# Nanobody variants against a molybdopterin synthase sulfur carrier subunit

The target was the molybdopterin synthase sulfur carrier subunit from Actinomycetes.

Target sequence: MTRVSDKVTIQVRYFAGARAAAGIQEENIALPAGATVADAARAVSERHGEKLSGVLTACSFLLDGIAVRSPATRLSDGTQLDVLPPFAGG

Starting nanobody, numbered sequentially rather than by an antibody scheme: ELQLVESGGGLVQAGGSLTVSCAASGFTVDEYVMHWSRQAPGKERELVATINVLNFISYADTVKGRFTISRDNAKNTLYLQMNSLKPEDTAMYYCARTITPYSGELYWGQGTQVTVSG

Computed backbone of the complex, before any changes:
């Protein structure tokens, strides 16, 4: 029973200071089925250490281009999560 | 329409505690990255605390262990609980929201004055 769709794989893209903190532009991560955006953020924070976890506190997130407004937002297999720190564009 | 109104400031003695509040309208406080910042006379505005959409929180080193950011979604209000206050915490305290997920620009409240004596 647990073998069918028991994980989801998502693409995480890092922008600006998040990209510098993660040390890569993008990666795929696998998470248990039913995982949320909060679960994904925790996973990448653990993978990339304190540099990224510090930056994440100021970040906004897009899931397939749509602003994430709840930590409980669920992930679908193949979805794209963008990690957007505030840009110092001005 | 979009509004941030800080309150709860006042005069407090060193070592004391105070909670400032930020009532929001036109948006829901749990849907945006929210900040508390402060500005003392003659100084630049300083980031004090941040809470993001996923409830990740950070504090400036100068307030860590003494201040707590939180929010109450039912009241649509952001809080800053300030303990062990020092004269150097005297400042105008501002609530802020990010304008968009992409921008570093902030939408600011009018501020509430906190004065720590002694």
């Amino acid at each position: 029973m647990t073998r069918v769709s028991d994980k989801v794989t998502i693409q995480v893209r890092y922008f600006a200071g998040a990209r510098a903190a993660a040390g890569i532009q993008e990666e795929n991560i696998a998470l248990p089925a039913g995982a949320t955006v909060a679960d994904a953020a925790r996973a990448v924070s653990e993978r990339h250490g304190e540099k990224l976890s510090g930056v994440l506190t100021a970040c906004s997130f897009l899931l397939d281009g749509i602003a994430v407004r709840s930590p409980a937002t669920r992930l679908s297999d193949g979805t794209q999560l963008d990690v957007l720190p505030p840009f110092a564009g001005g | 329409e979009l509004q941030l109104v800080e309150s709860g400031g006042g005069l407090v003695q060193a070592g004391g505690s105070l909670t400032v509040s930020c009532a929001a309208s036109g948006f829901t406080v749990d849907e945006y990255v929210m900040h508390w910042s402060r500005q003392a006379p003659g100084k630049e505005r300083e980031l004090v605390a941040t809470i993001n959409v996923l409830n990740f929180i950070s504090y400036a080193d100068t307030v860590k262990g003494r201040f707590t950011i939180s929010r109450d979604n039912a009241k649509n209000t952001l809080y800053l609980q300030m303990n062990s206050l020092k004269p150097e915490d005297t400042a105008m305290y501002y609530c802020a929201r990010t304008i968009t997920p992409y921008s570093g620009e902030l939408y600011w409240g009018q501020g509430t004055q906190v004065t720590v004596s002694g």

All structures and effects on binding described here came from computational prediction, not from laboratory measurement.

## Trial 1: E31Q and P101Q

With E31Q and P101Q, the nanobody was predicted to bind more weakly than the starting design, which remained the parent, meaning the best design so far. In that parent, Glu31 of CDR1 lay against target Arg69, and Pro101 of CDR3 against target Leu62. The variant could not be placed reliably on the target. Losing a negative charge beside arginine, or a nonpolar ring beside leucine, may have been responsible.

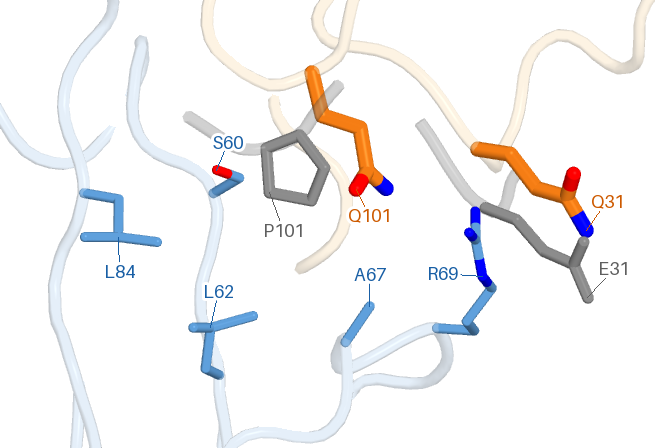
E31Q and P101Q near target Arg69 and Leu62, with old side chains in gray, new ones in orange and target residues in blue. Only one of the repeated predictions is pictured each time, with dashes for its possible hydrogen bonds; a bond that most other predictions lack is treated as absent in the text.

## Trial 2: T98R

The edit T98R, at the base of CDR3, increased predicted affinity greatly. Thr98 had made no consistent contact with the target. Arg98 hydrogen-bonded to the backbone of target Ala58, Leu84 and Pro85, also bonded to target Ser60, and rested against target Pro86. Arginine is long and ends in a fan of hydrogen-bond donors, so it probably reached carbonyl oxygens that were too distant for threonine. Binder Val33 lost its packing against target Ala58, apparently an affordable cost. This variant became the parent.

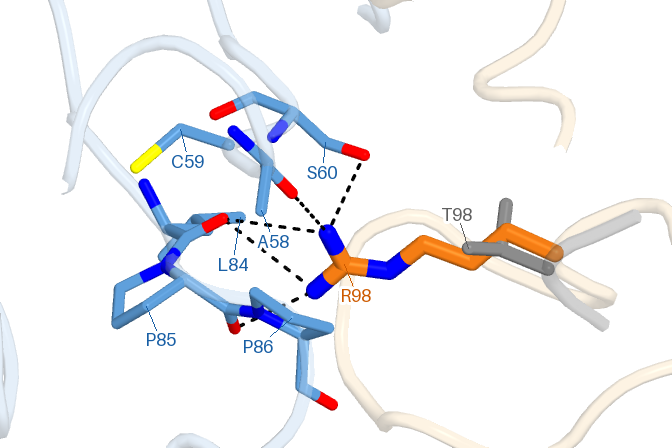
T98R among target Ala58, Ser60, Leu84, Pro85 and Pro86.

## Trial 3: V33P and Y102F

The pair V33P and Y102F came out far behind in the prediction and was dropped. In the parent, Val33 of CDR1 only grazed target Ala58, Cys59 and Ser60, while Tyr102 of CDR3 leaned on target Leu62. No dependable pose emerged for the variant. Proline removes a backbone NH and could have distorted CDR1, and phenylalanine lacks the tyrosine hydroxyl, but these effects could not be separated.

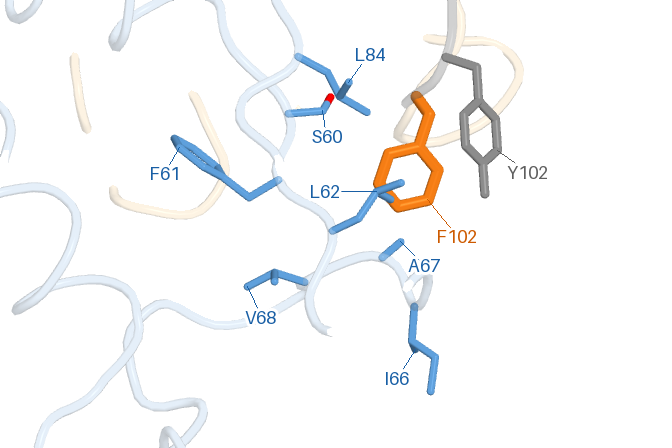
Y102F laid onto the parent's pose, near target Phe61, Leu62 and Leu84.

## Trial 4: L54Y

On its own, L54Y was predicted to impair binding severely. Leu54 of CDR2 had nestled against a hydrophobic patch formed by target Val37, Phe61 and Pro71. With tyrosine there, the nanobody's position on the target became uncertain. The likely explanation was fit: a patch that accommodated a branched aliphatic side chain may have had no room for a longer, rigid ring with a polar tip. Leu54 stayed.

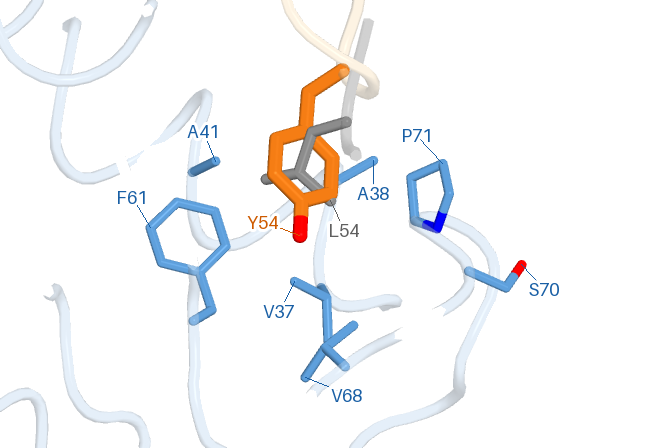
L54Y beside target Val37, Ala38, Phe61 and Pro71.

## Trial 5: V33A and Y102K

Predicted affinity decreased sharply with V33A and Y102K, and neither was kept. The variant gave no trustworthy pose from which to read new contacts. Alanine shortened a side chain that had sat at the edge of target residues 58 to 60, and lysine put a flexible, charged group where an aromatic ring had covered target Leu62. Either could have undermined nonpolar packing.

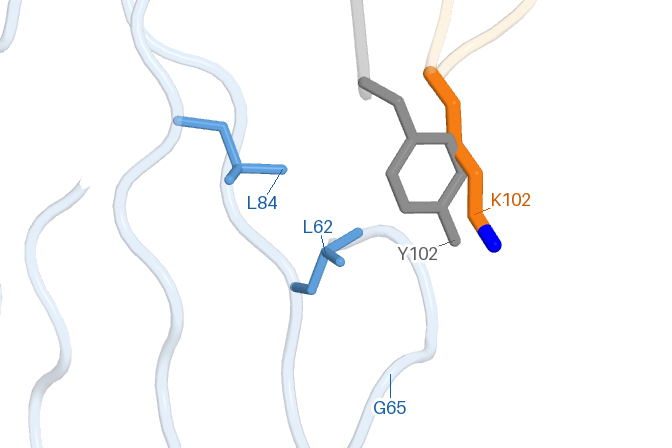
Y102K laid onto the parent's pose, with target Leu62, Gly65 and Leu84.

## Trial 6: Y32F and R98I

Together, Y32F and R98I were predicted to be harmful, so the parent was retained. Binder Tyr32 had brushed target Arg69, whereas Phe32 had no lasting contact. Ile98 only skimmed target Ser60, and the arginine's hydrogen bonds were gone. Binder Val33 regained its packing against target Ala58, but binder Pro101 lost its hold on target Leu62. Given trial 2, losing arginine was the likelier cause, since an isoleucine side chain cannot donate hydrogen bonds.

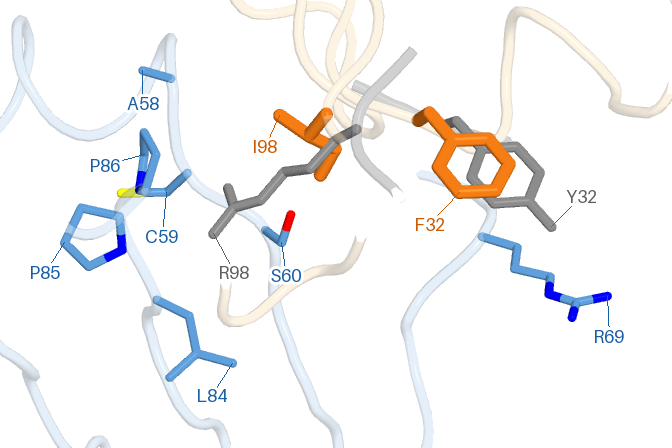
R98I and Y32F with target Ala58, Ser60, Arg69, Leu84 and Pro85.

## Trial 7: F56M and T100S

The variant carrying F56M and T100S was predicted to bind more tightly and became the parent. In CDR2, Phe56 had contacted target Ala41, Leu56 and Thr57; Met56 kept Leu56 and Thr57. In CDR3, Ser100 lightly touched target Ser60, where Thr100 had had no regular partner, and binder Arg98 lost its hydrogen bond to that serine. These contacts did not explain the gain. Flexible methionine may have fitted the helical surface more comfortably, but neither edit was tried alone.

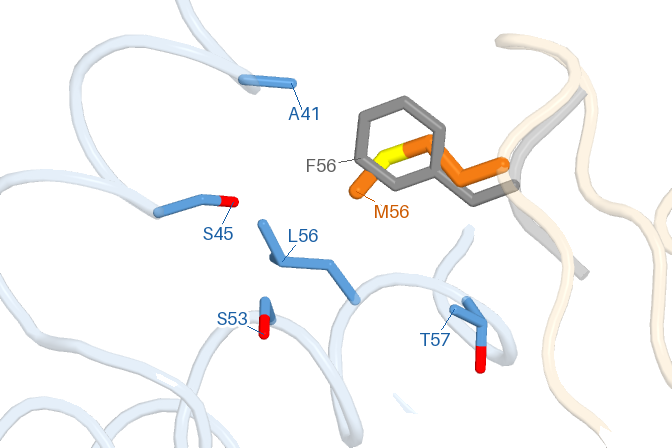
F56M near target Ala41, Leu56 and Thr57.

## Trial 8: P101M and E105L

The CDR3 edits P101M and E105L came out behind in the prediction and were not carried forward. Met101 kept proline's contact with target Leu62 and extended to target Ser60 and Ala67, while binder position 105 had no stable contact before or after. Binder Tyr102 gained a main-chain hydrogen bond with target Phe87, but binder Arg98 lost its bond to the backbone of target Leu84. The loop may have shifted at the arginine's expense, despite the wider packing.

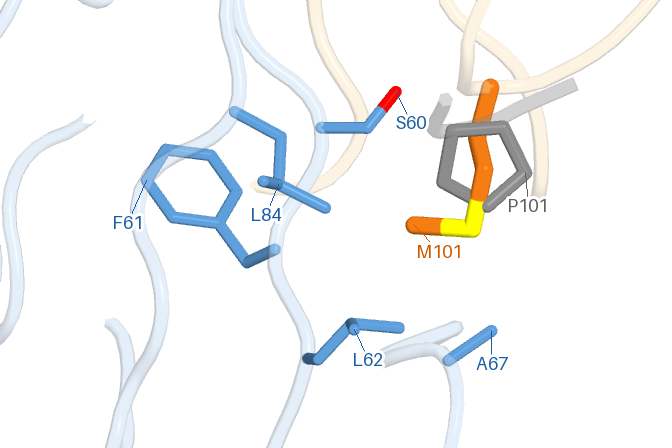
P101M beside target Ser60, Leu62 and Ala67.

## Trial 9: D30S and S103T

Combining D30S with S103T was predicted to improve binding, and both edits passed into the parent. In CDR1, Ser30 grazed target Arg69 just as Asp30 had. In CDR3, Ser103 had only skirted target Pro86 and Phe87, whereas Thr103 formed a backbone-to-backbone hydrogen bond with Pro86. Threonine's branched side chain favors an extended backbone and may have aligned the loop for this bond, although a contribution from D30S could not be excluded.

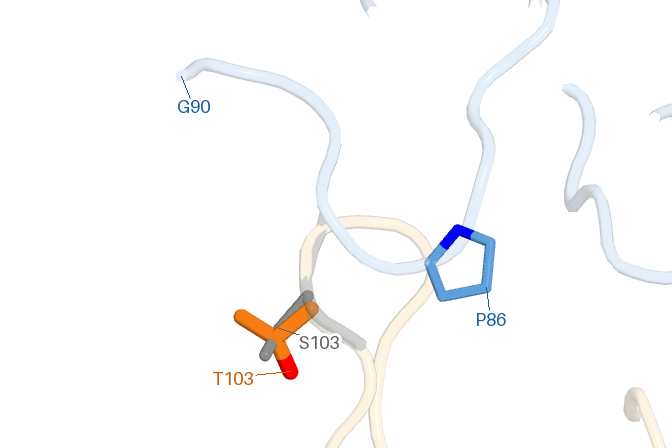
S103T with target Pro86 and Gly90.

## Trial 10: P101K

With P101K alone, the nanobody was predicted to bind much more weakly, so proline stayed. Pro101 had rested on target Leu62; Lys101 scarcely reached target Ser60. Binder Arg98 lost its bonds to the backbone of target Leu84 and Pro85, and binder Val53 lost its packing against target Ser70. The main-chain bond between binder Tyr102 and target Phe87 appeared again. The resemblance to trial 8 suggested that proline, besides covering leucine, held CDR3 in a shape that positioned Arg98.

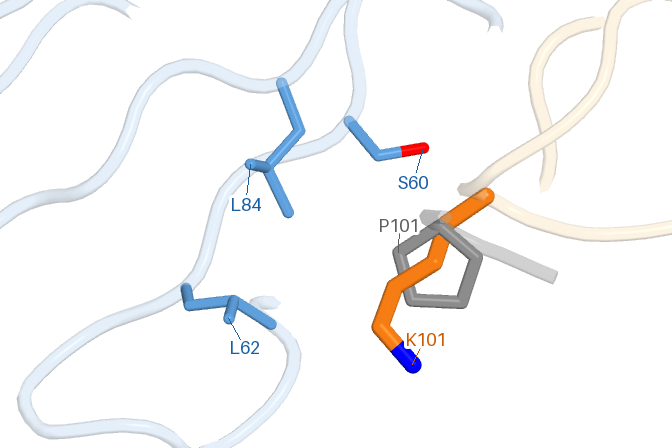
P101K near target Ser60, Leu62 and Leu84.

## Trial 11: V33W and L54Y

Introducing V33W and L54Y decreased predicted affinity steeply, and the parent was unchanged. Large aromatic rings replaced a valine lying close to target residues 58 to 60 and a leucine seated against target Val37, Phe61 and Pro71. The resulting complex could not be modelled with confidence. Crowding was plausible at either site, but L54Y had been very harmful alone in the prediction, so little could be learned about tryptophan.

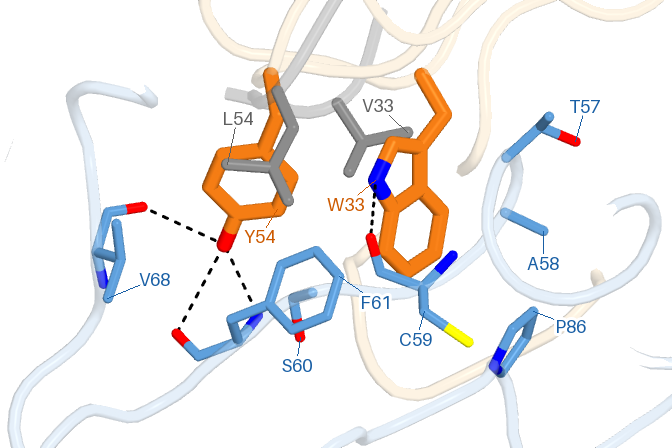
L54Y and V33W with target Ala58, Cys59, Ser60, Phe61 and Val68.

## Trial 12: N55G

The CDR2 edit N55G was predicted to be harmless, with no clear benefit, and it was not adopted. Asn55 had made only glancing contact with target Pro71, and Gly55 made none that persisted. Unlike its neighbor Leu54, this binder side chain appeared to contribute little to the interface.

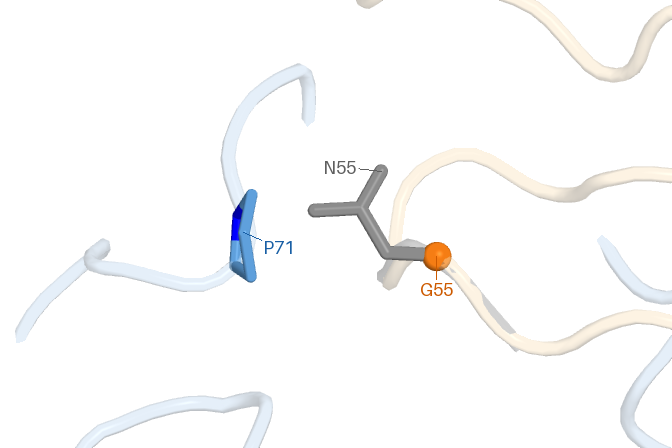
N55G beside target Pro71.

## Trial 13: T50F

At the start of CDR2, T50F was predicted to impair binding and was set aside. Thr50 had been in marginal contact with target Thr57 and Ala58, and Phe50 pressed against Ala58. That firmer contact did not account for the result. Possibly the bulky ring crowded neighboring binder residues.

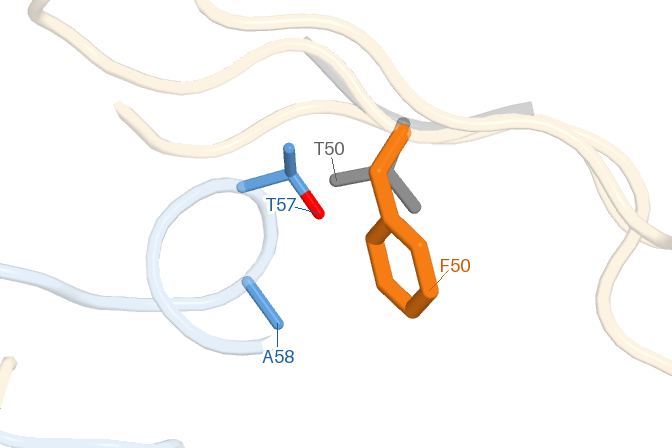
T50F next to target Thr57 and Ala58.

## Trial 14: V53I and Y102F

The edits V53I and Y102F left the variant far behind in the prediction, and both were discarded. Val53 of CDR2 had lain along the target loop of Val68, Arg69 and Ser70. Ile53 kept Val68 but exchanged the others for target Phe61. Binder Phe102 covered target Leu62 and Leu84, as tyrosine had. The altered packing pointed toward position 53, yet Y102F had also been part of trial 3, so a role for the hydroxyl remained possible.

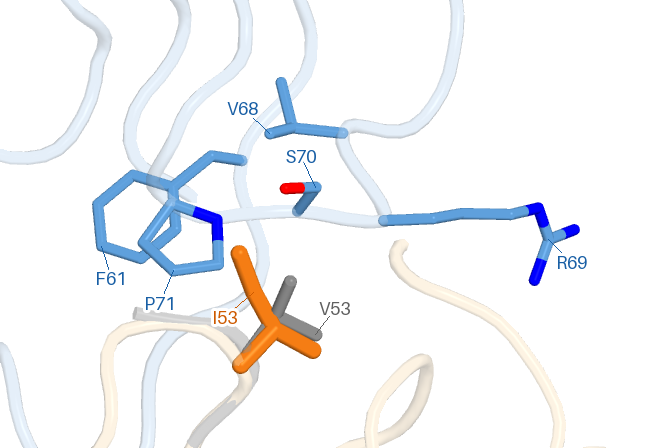
V53I among target Phe61, Val68, Arg69 and Ser70.

## Trial 15: N52L and S58D

The CDR2 pair N52L and S58D was predicted to be very harmful and was not kept. Asn52 had hydrogen-bonded to the backbone of target Leu56, and Ser58 to target Thr57, with both lying against that threonine. The variant had no reliable placement. A leucine side chain could not reproduce asparagine's bond, and aspartate may have brought a poorly accommodated charge to a site suited to a neutral hydroxyl.

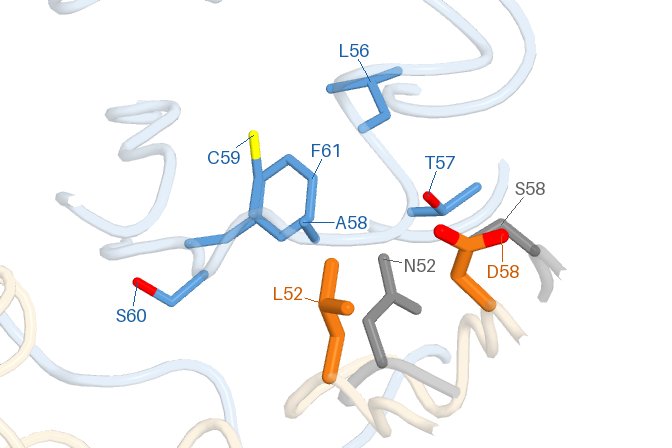
N52L and S58D near target Leu56, Thr57 and Ala58.

## Trial 16: N52L and P101Q

When N52L was paired with P101Q, predicted affinity decreased greatly, and the parent again stood. The edits removed the asparagine that bonded to target Leu56 and the proline that sat on target Leu62, and the new pose was too uncertain to interpret. Both edits had appeared in earlier unfavorable pairs, and trial 10 had shown position 101 to be sensitive, so the separate cost of N52L stayed unknown.

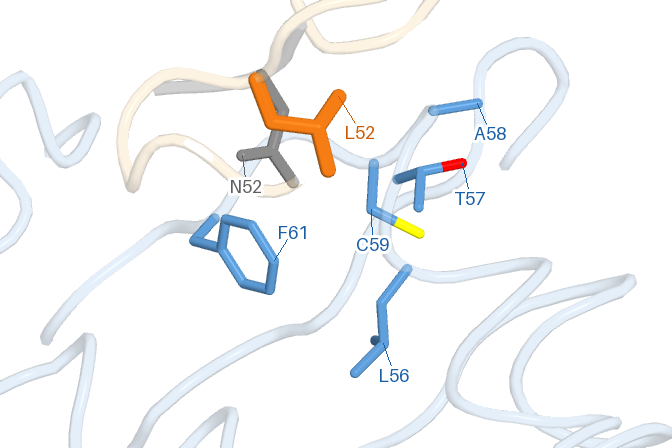
N52L laid onto the parent's pose, beside target Leu56, Thr57 and Phe61.

## Trial 17: E31S

The CDR1 edit E31S left predicted affinity about the same, and the parent was kept. Glu31 had lain against target Arg69 and formed a salt bridge with it. Ser31 preserved the packing and made a backbone hydrogen bond to that arginine instead, while binder Tyr32 gained packing against it. These contacts may have compensated for the lost charge pair.

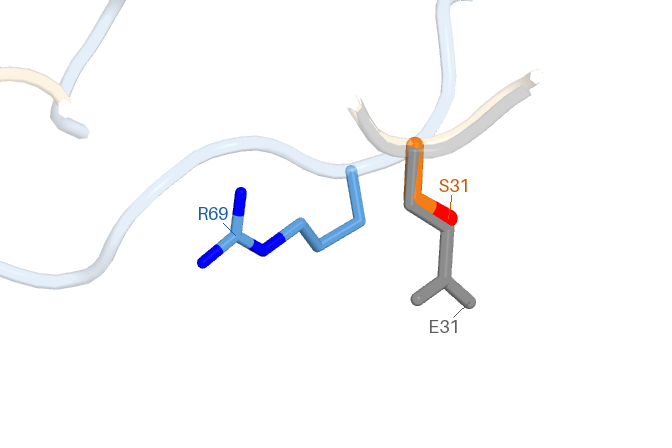
E31S beside target Arg69.

## The final design and what the target wants

The best design overall came from trial 9. It carried D30S, F56M, T98R, T100S and S103T, had a confidently modelled interface, and was predicted to bind much more tightly than the start.

Final sequence: ELQLVESGGGLVQAGGSLTVSCAASGFTVSEYVMHWSRQAPGKERELVATINVLNMISYADTVKGRFTISRDNAKNTLYLQMNSLKPEDTAMYYCARRISPYTGELYWGQGTQVTVSG

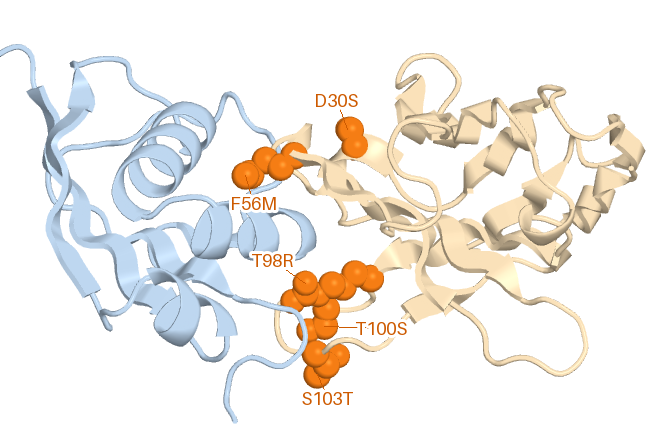
The whole final complex, with the target in pale blue, the binder in pale orange and side chains that differ from the start as orange spheres.

In CDR3, the predictions most clearly favored arginine at position 98, donating hydrogen bonds to the backbone of target Ala58, Leu84 and Pro85. They also favored proline at 101 against target Leu62. In the best design, the ring of binder Tyr102 covered target Leu62 and Leu84, and the main chain of binder Thr103 and Gly104 bonded to that of target Pro86.

In CDR2, they favored leucine at 54 against target Val37, Phe61 and Pro71. Evidence from paired edits also supported a compact valine at 53 along target residues 68 to 70, and methionine at 56 with neutral hydrogen-bonding side chains at 52 and 58 around target Leu56 and Thr57. In CDR1, Glu31 and Tyr32 engaged target Arg69, although serine served about as well at 31. Binder position 55 likewise tolerated glycine.

The predictions argued against aromatic rings at binder positions 50 and 54, against lysine at 101, and against changes that pulled Arg98 away from the target's backbone, even when they added contacts elsewhere.